Antibody design against ribosomal protein S8

Target, ribosomal protein S8 from Prototheca: MSSSLTKFQTAIITLKNNLSIKKKLYVLPYTKLIKTTLILAQNAGFIRNVLVVKLSKTKKIILYKQKYVKNKSLINNIVFYSKPGKRFYIKKKNIKNLPNRQITTYILSTNKGVLTDEEAILKNVGGELLISFN

Starting antibody Fv, numbered sequentially along its heavy (H:) and light (L:) chains: VH: QVQLQQPGADLVRPGVSVKLSCKASGYDFTDYLMNWVKQRPGQGLEWIGMIVPEYDEVRLSQKFKDKATLTVDKSSSTAYMQLSSPTSEDSAVYYCARFDVTYQSFDYWGQGTLVTVSA VL: DIVLTQSPASLTVSLGQRATISCRASKSLYFPNYNYLEWYQQKPGQPPKLLIYRASNLASGIPARFSGSGSRTDFTLTINPVEADDVATYYCQQTRSFPFTFGGGTKLEIK

Folding the sequences together gives this model.
């Protein structure tokens, strides 16, 4: 988790910093957490497509296409919660109370996998609150 | 207008490496992947591999790992495929094709280069 | 490697009739939200031309008489009505998994 969480935060910071850049194709390192989070973002309508490429037995990369409307990224803001030195957990009963869930997607690491807030409610689990985006 | 320009033909002696070119125009070369496809006369299509131009990352079909080398020159928006140690089995039309990660499809193709490996 | 099996290998139809071409994949092409199956048309001496992407979406500039259907492992290209310009070989392709693979092709002829 710690090495994976550090790589995850670095990748998401890179994505966040590149929101102002108009290039449409981006490359990120592969971890299961990064890939799953990007797939959830794609399902929520923020990313056009995500493609994993295995380059060797030990190296994979993730290609993704950023979605823009009227020269603006569909991802408006990303907020980080759990950090390597200060983990943030949320109980299943408190997920419904997260702010602005109508427009904000929250990503959790749970014992049933990496889930959105809506999926975690449906599966009746809490977990580590990683990020949100809207 | 998107265009992928390939030379029409190349006559190659056995064992003499050949480098095929594919010059792209009408789009940002680094926003798409470049792929290479082989078609022997009267035969179907066979994927050789792809290159990510911005990062020089290559994925080859296992069949071609010792046969083909994919490169790009970003400054000229040109992709290259080198065939090493050609044999008569390498006589084919070789296409470059642009791959759009958005839809995962080959949306534009070059006209192809007919490679003939003489006996 | 995902094997794509096209049938029939050749097809002869009359002008104005319907042509149906099948493509079967050895593994599901559905991931995570789309079926990554493409259809191409190739006329002699020309490169392939994209007709259909993601199983059922018509590519830009392609007439509506071309359509794609199917899911997971079983896919169909339909041409209705068939016109003289449709004489060509048709290929399916999967882009779900590396290596990308093509079907063996179906040659369409008109009586």
């Amino acid at each position: 988790m710690s090495s994976s969480l550090t790589k995850f935060q670095t990748a998401i910071i890179t994505l966040k910093n590149n929101l102002s850049i108009k290039k449409k194709l981006y490359v990120l390192p592969y971890t299961k957490l990064i890939k799953t989070t990007l797939i959830l973002a794609q399902n929520a309508g923020f990313i056009r497509n995500v493609l994993v490429v295995k380059l060797s037995k030990t190296k994979k990369i993730i290609l993704y296409k950023q979605k823009y409307v009227k020269n603006k990224s569909l991802i408006n803001n990303i907020v980080f919660y759990s950090k390597p030195g200060k983990r943030f957990y949320i109980k299943k009963k408190n997920i419904k109370n997260l702010p602005n869930r109508q427009i904000t997607t929250y990503i959790l690491s749970t014992n049933k996998g990496v889930l959105t807030d809506e999926e975690a409610i449906l599966k009746n689990v809490g977990g580590e609150l990683l990020i949100s985006f809207n | 207008q998107v265009q992928l320009q390939q030379p029409g033909a190349d006559l190659v002696r056995p064992g003499v490496s050949v480098k095929l070119s594919c010059k792209a125009s009408g789009y940002d070369f680094t926003d798409y992947l470049m792929n290479w496809v082989k078609q022997r006369p009267g035969q179907g299509l066979e994927w050789i591999g792809m290159i990510v131009p911005e990062y020089d990352e290559v994925r080859l079909s296992q069949k071609f790992k010792d046969k083909a080398t994919l490169t790009v020159d970003k400054s000229s928006s040109t992709a290259y495929m080198q065939l090493s140690s050609p044999t008569s089995e390498d006589s084919a039309v070789y296409y470059c094709a642009r791959f759009d990660v958005t839809y995962q499809s080959f949306d534009y193709w070059g006209q192809g280069t007919l490679v003939t490996v003489s006996a | 490697d995902i094997v794509l099996t096209q049938s029939p290998a050749s097809l002869t139809v009359s002008l104005g009739q319907r042509a149906t071409i099948s493509c079967r994949a050895s593994k599901s092409l559905y991931f995570p939200n789309y079926n990554y199956l493409e259809w191409y048309q190739q006329k002699p001496g020309q490169p392939p031309k994209l007709l259909i992407y993601r199983a059922s979406n018509l590519a830009s500039g392609i007439p509506a008489r071309f359509s794609g259907s199917g899911s997971r492992t079983d896919f169909t290209l339909t041409i209705n009505p068939v016109e003289a310009d449709d004489v060509a070989t048709y290929y399916c392709q999967q882009t779900r998994s590396f290596p990308f693979t093509f079907g063996g092709g179906t040659k369409l002829e008109i009586k």

All structures and binding effects here are predictions, and experiments might show something different.

1. The candidate changes V to M at position H:58, V to S at H:101 and Q to M at H:104, and predicted affinity decreases sharply. In the starting design, which remains the baseline, H:V101 rests against target L25, L63 and K65, while its backbone and H:Q104 hydrogen-bond to target N49. The candidate has no reliable placement. Losing both a nonpolar side chain and a hydrogen-bonding amide may be responsible.

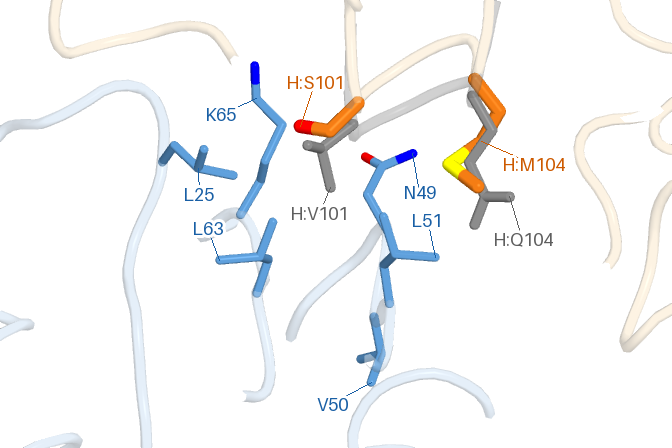
V to S at H:101 and Q to M at H:104 near target L25, N49 and L63, with old side chains gray, new ones orange and target residues blue. In every panel, a dashed line is a polar contact in that particular model; the text goes by what most predictions agree on, which may be fewer bonds.

2. With V to Y at positions H:52 and H:101, and T to Y at H:102, the modelled interaction gets much weaker. The original small side chains fit against target L25, R48, L63 and K65. The new contacts cannot be assigned with confidence, but the bulky rings may crowd this surface.

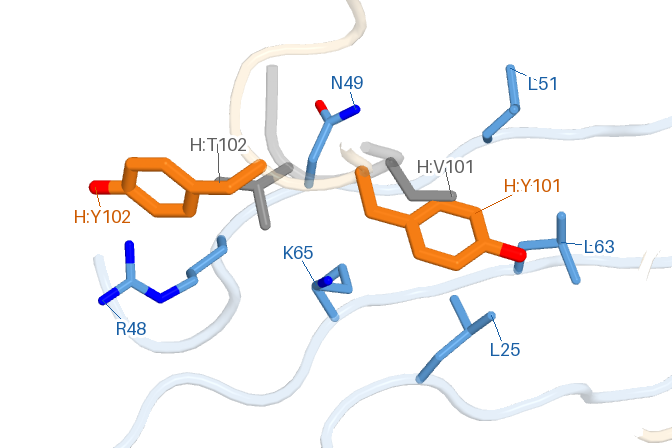
V to Y at H:101 and T to Y at H:102, overlaid on the baseline pose near target L25, R48, L63 and K65.

3. Changing E to Q at position H:54 leaves predicted affinity about the same. Either side chain only grazes target K23, suggesting that the charge matters little here. H:Y103 gains a hydrogen bond to target R48, but the replacement is not kept.

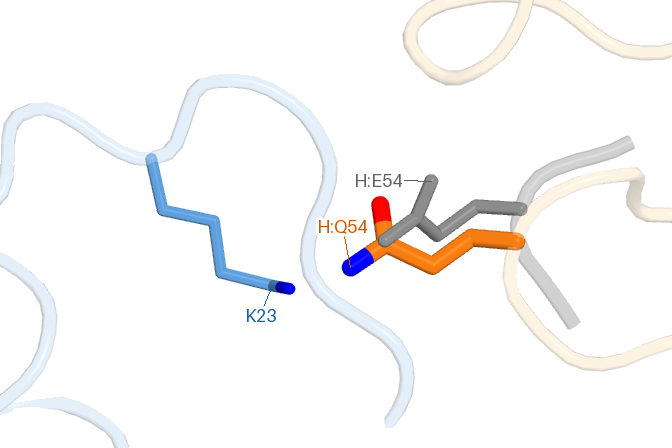
E to Q at H:54 beside target K23.

4. The replacements are V to I at position H:52 and E to L at H:57, and the modelled interaction gets stronger. H:I52 keeps valine's contact with target L63. H:L57 stays against target L55, giving up glutamate's contact with I61 and salt bridge to K59, while H:E54 settles against target K23. Added hydrocarbon plausibly suits these target leucines, though neither replacement can take sole credit. This becomes the baseline.

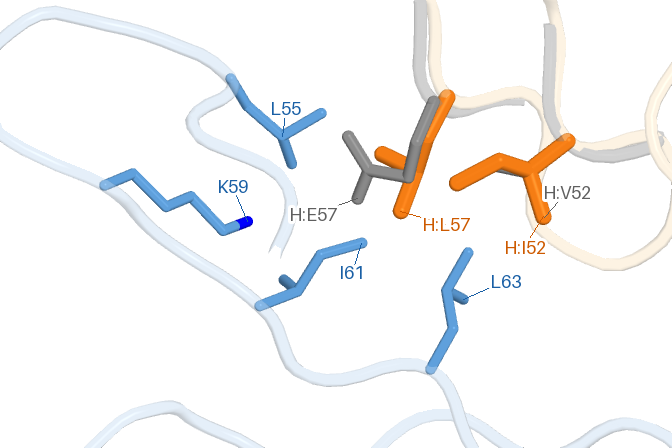
E to L at H:57 and V to I at H:52 with target L55, K59, I61 and L63.

5. After E to D at position H:54 and R to E at H:59, predicted affinity decreases. H:D54 preserves the baseline's salt bridge to target K23. H:E59, however, loses arginine's hydrogen bond to the backbone of target K54. That is the likelier cost, since a carboxylate cannot replace arginine as a donor.

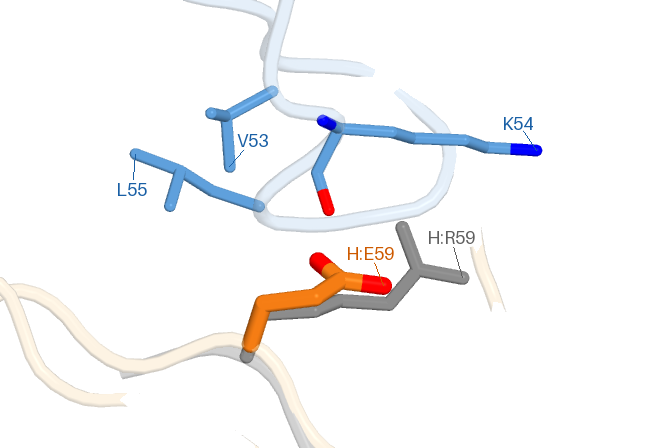
R to E at H:59 beside target V53, K54 and L55.

6. This candidate combines L to V at position H:33, S to T at H:105, P to V at L:32 and N to R at L:33, and predicted affinity increases. The contacts do not readily explain why. H:V33 and L:V32 touch target L63 and I39, respectively, more lightly than their predecessors, L:R33 retains a hydrogen bond to target N43, and H:105 still makes no lasting contact. H:L57 reaches target V27, while L:Y36 loses its bond to target N49. All four replacements enter the baseline.

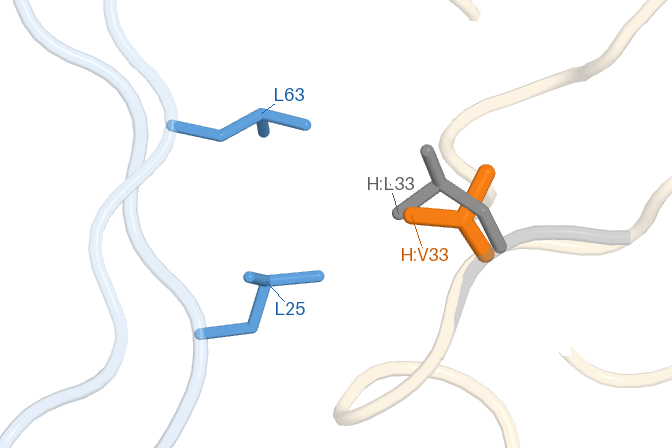
L to V at H:33 near target L25 and L63.

7. With V to M at position H:33, M to W at H:50, R to W at H:59 and Y to H at L:36, the modelled interaction gets far weaker. Both tryptophans lie against target L55, but H:59 loses its hydrogen bond to the target K54 backbone. The H:D100 salt bridge to target K65 also disappears, and H:Y55 switches its bond from the backbone of target V27 to that of L25. The large rings may push polar partners out of alignment.

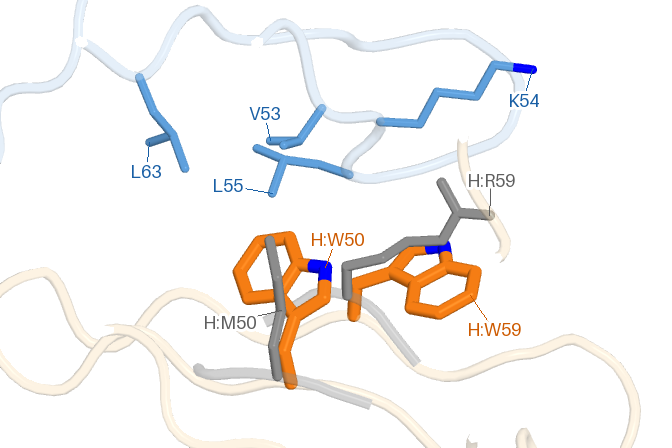
M to W at H:50 and R to W at H:59 with target V53, K54, L55 and L63.

8. The candidate carries T to E at position H:30, D to E at H:31, Y to V at H:55 and R to E at L:33. Predicted affinity decreases. H:E31 forms a salt bridge to target K65, but the old residues' hydrogen bonds to target K23, K24, V27 and N43 are gone. The new charge pair apparently cannot make up for them.

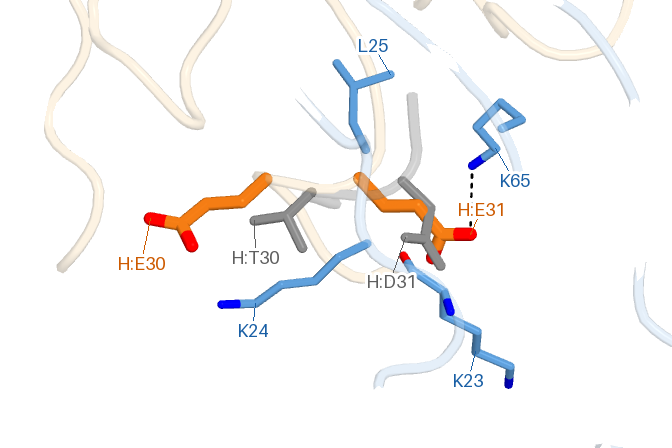
D to E at H:31 and T to E at H:30 near target K23, K24, L25 and K65.

9. Changing V to L at position H:101, F to P at L:98 and F to M at L:100 makes the modelled interaction stronger. H:L101 keeps valine's contact with target L25 and backbone hydrogen bond to N49, and now also nestles against N49, L51, L63, Y64 and K65. L:P98 retains target V53 but releases L51, which L:M100 brushes. H:T102 gains a hydrogen bond to target K65, and L:F31 and L:V32 close against target I39. Leucine's longer reach probably fills the site better, although it is not tested alone. This candidate is the new baseline.

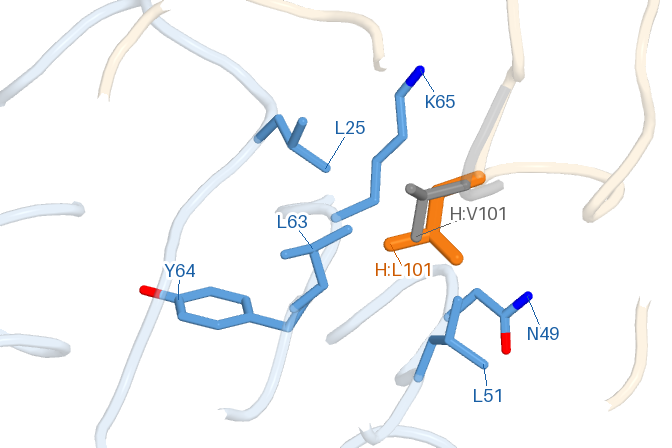
V to L at H:101 among target L25, N49, L51, L63, Y64 and K65.

10. With T to R at position H:30, Y to R at H:55, D to S at H:100 and R to H at L:33, predicted affinity decreases greatly. The antibody sits differently, with H:R30 against target V69 and K70, and H:R55 and L:H33 bonded to the target backbone at I103 and F80. Their former contacts vanish, as does the H:D100 salt bridge to target K65. Extra positive charge may be unwelcome near the original site's lysines.

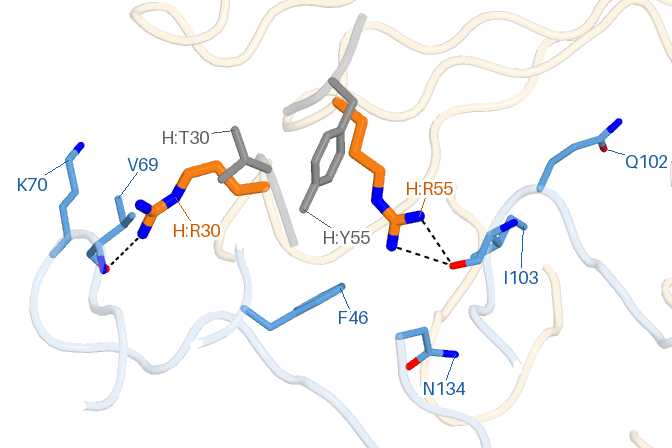
Y to R at H:55 and T to R at H:30 near target V69, K70 and I103, with the baseline overlaid on the new pose.

11. A lone replacement, V to A at position H:33, weakens the modelled interaction. Valine lightly touches target L25 and L63, whereas alanine reaches only L25. Despite gains elsewhere, at target L51 and N49, alanine seems too small to fill this space or support neighboring side chains.

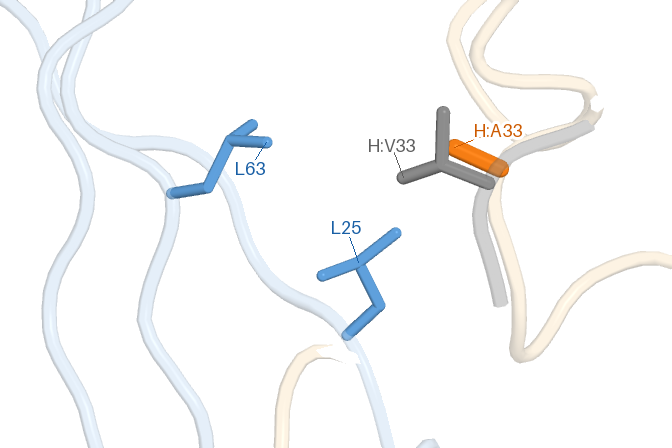
V to A at H:33 near target L25 and L63.

12. The replacements are D to T at position H:31, Y to D at H:32, Y to S at H:55 and T to S at H:102, and predicted affinity decreases. H:D32 adds a salt bridge to target K65, but H:T31 and H:S102 lose hydrogen bonds to target K24 and K65, respectively. H:S55 lacks tyrosine's packing against target Y26 and V27 and its bond to the V27 backbone. Again, the losses appear to outweigh a new charge pair.

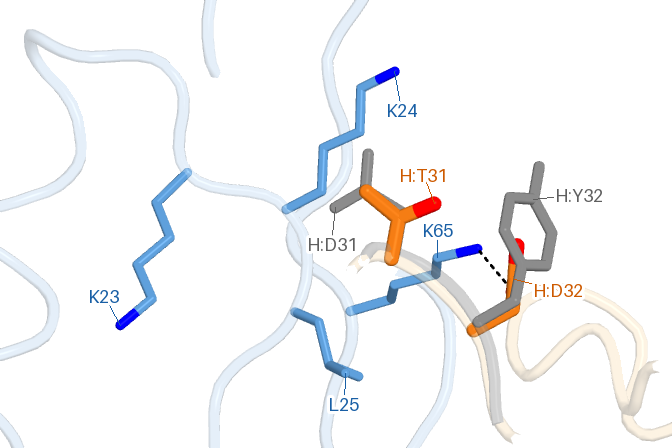
D to T at H:31 and Y to D at H:32 with target K23, K24, L25 and K65.

13. After D to Q at position H:31 and Q to N at H:104, the modelled interaction is essentially unchanged. H:Q31 bonds to the target backbone at L25 as well as K24, and H:N104 preserves the bond to target N49. Target K23 trades H:D28 and H:T30 for H:E54. Gains and losses seem to cancel, and the baseline stays.

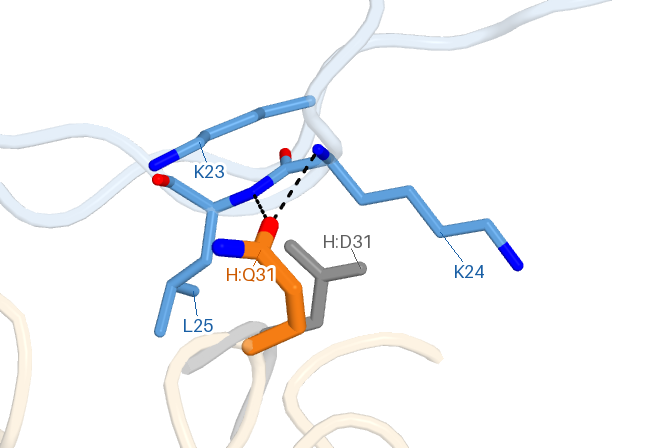
D to Q at H:31 beside target K23, K24 and L25.

14. Pairing V to M at position H:33 with V to L at L:32 decreases predicted affinity. H:M33 meets target L63 more fully and L:L32 stays against target I39, but H:M50 loses target V53. The larger side chains may disturb the surrounding fit, though their effects cannot be separated.

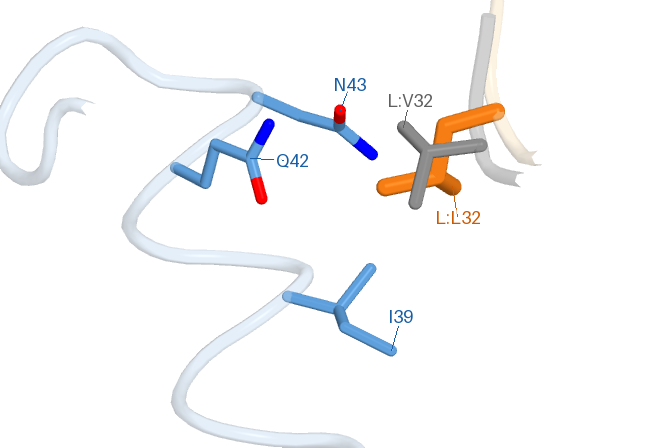
V to L at L:32 near target I39, Q42 and N43.

15. With V to N at position L:32, the modelled interaction gets stronger. Valine's nonpolar contact with target I39 gives way to hydrogen bonds with Q42 and N43 on the same helix. An amide can both donate and accept hydrogen bonds, which likely suits these amide partners. The replacement is kept.

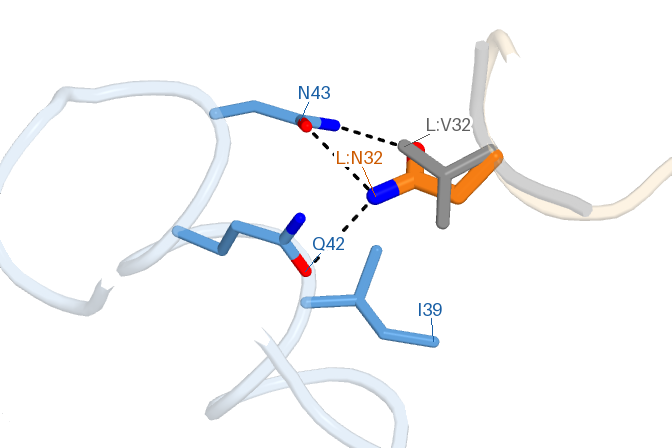
V to N at L:32 near target I39, Q42 and N43.

Candidate 15 is the best design overall, building on candidates 4, 6 and 9, and its predicted affinity is far higher than the starting antibody's.

Final sequence: VH: QVQLQQPGADLVRPGVSVKLSCKASGYDFTDYVMNWVKQRPGQGLEWIGMIIPEYDLVRLSQKFKDKATLTVDKSSSTAYMQLSSPTSEDSAVYYCARFDLTYQTFDYWGQGTLVTVSA VL: DIVLTQSPASLTVSLGQRATISCRASKSLYFNRYNYLEWYQQKPGQPPKLLIYRASNLASGIPARFSGSGSRTDFTLTINPVEADDVATYYCQQTRSPPMTFGGGTKLEIK

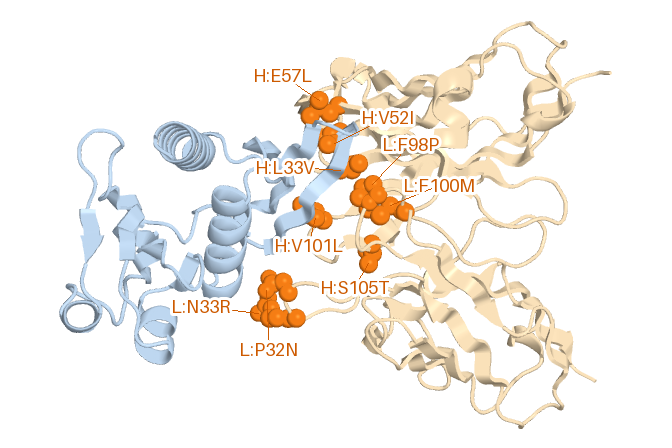
The final complex, with the target pale blue, the binder pale orange and side chains that differ from the start as orange spheres.

The predictions favor a nonpolar center of moderately sized side chains against the target's strands. H:L101 sits among target L25, L51 and L63, with H:I52 on L63, H:L57 on V27 and L55, H:M50 and L:P98 on V53, and the H:F99 ring on L51. At H:33, valine is preferred to alanine.

Around this center, they favor well-placed polar groups: acidic H:D28 and H:D100 opposite target K23 and K65, hydroxyl-bearing H:T30 and H:T102 at the same lysines, and an amide at H:104 for target N49. H:D31, H:Y55 and H:R59 hold the target backbone, while asparagine outperforms valine at L:32, facing target Q42 and N43.

The predictions disfavor crowding the center with additional aromatic rings, adding positive charge near the target's lysines, and trading several hydrogen bonds for a salt bridge. These cautions come from grouped replacements, so they apply more firmly to the combinations than to any single position.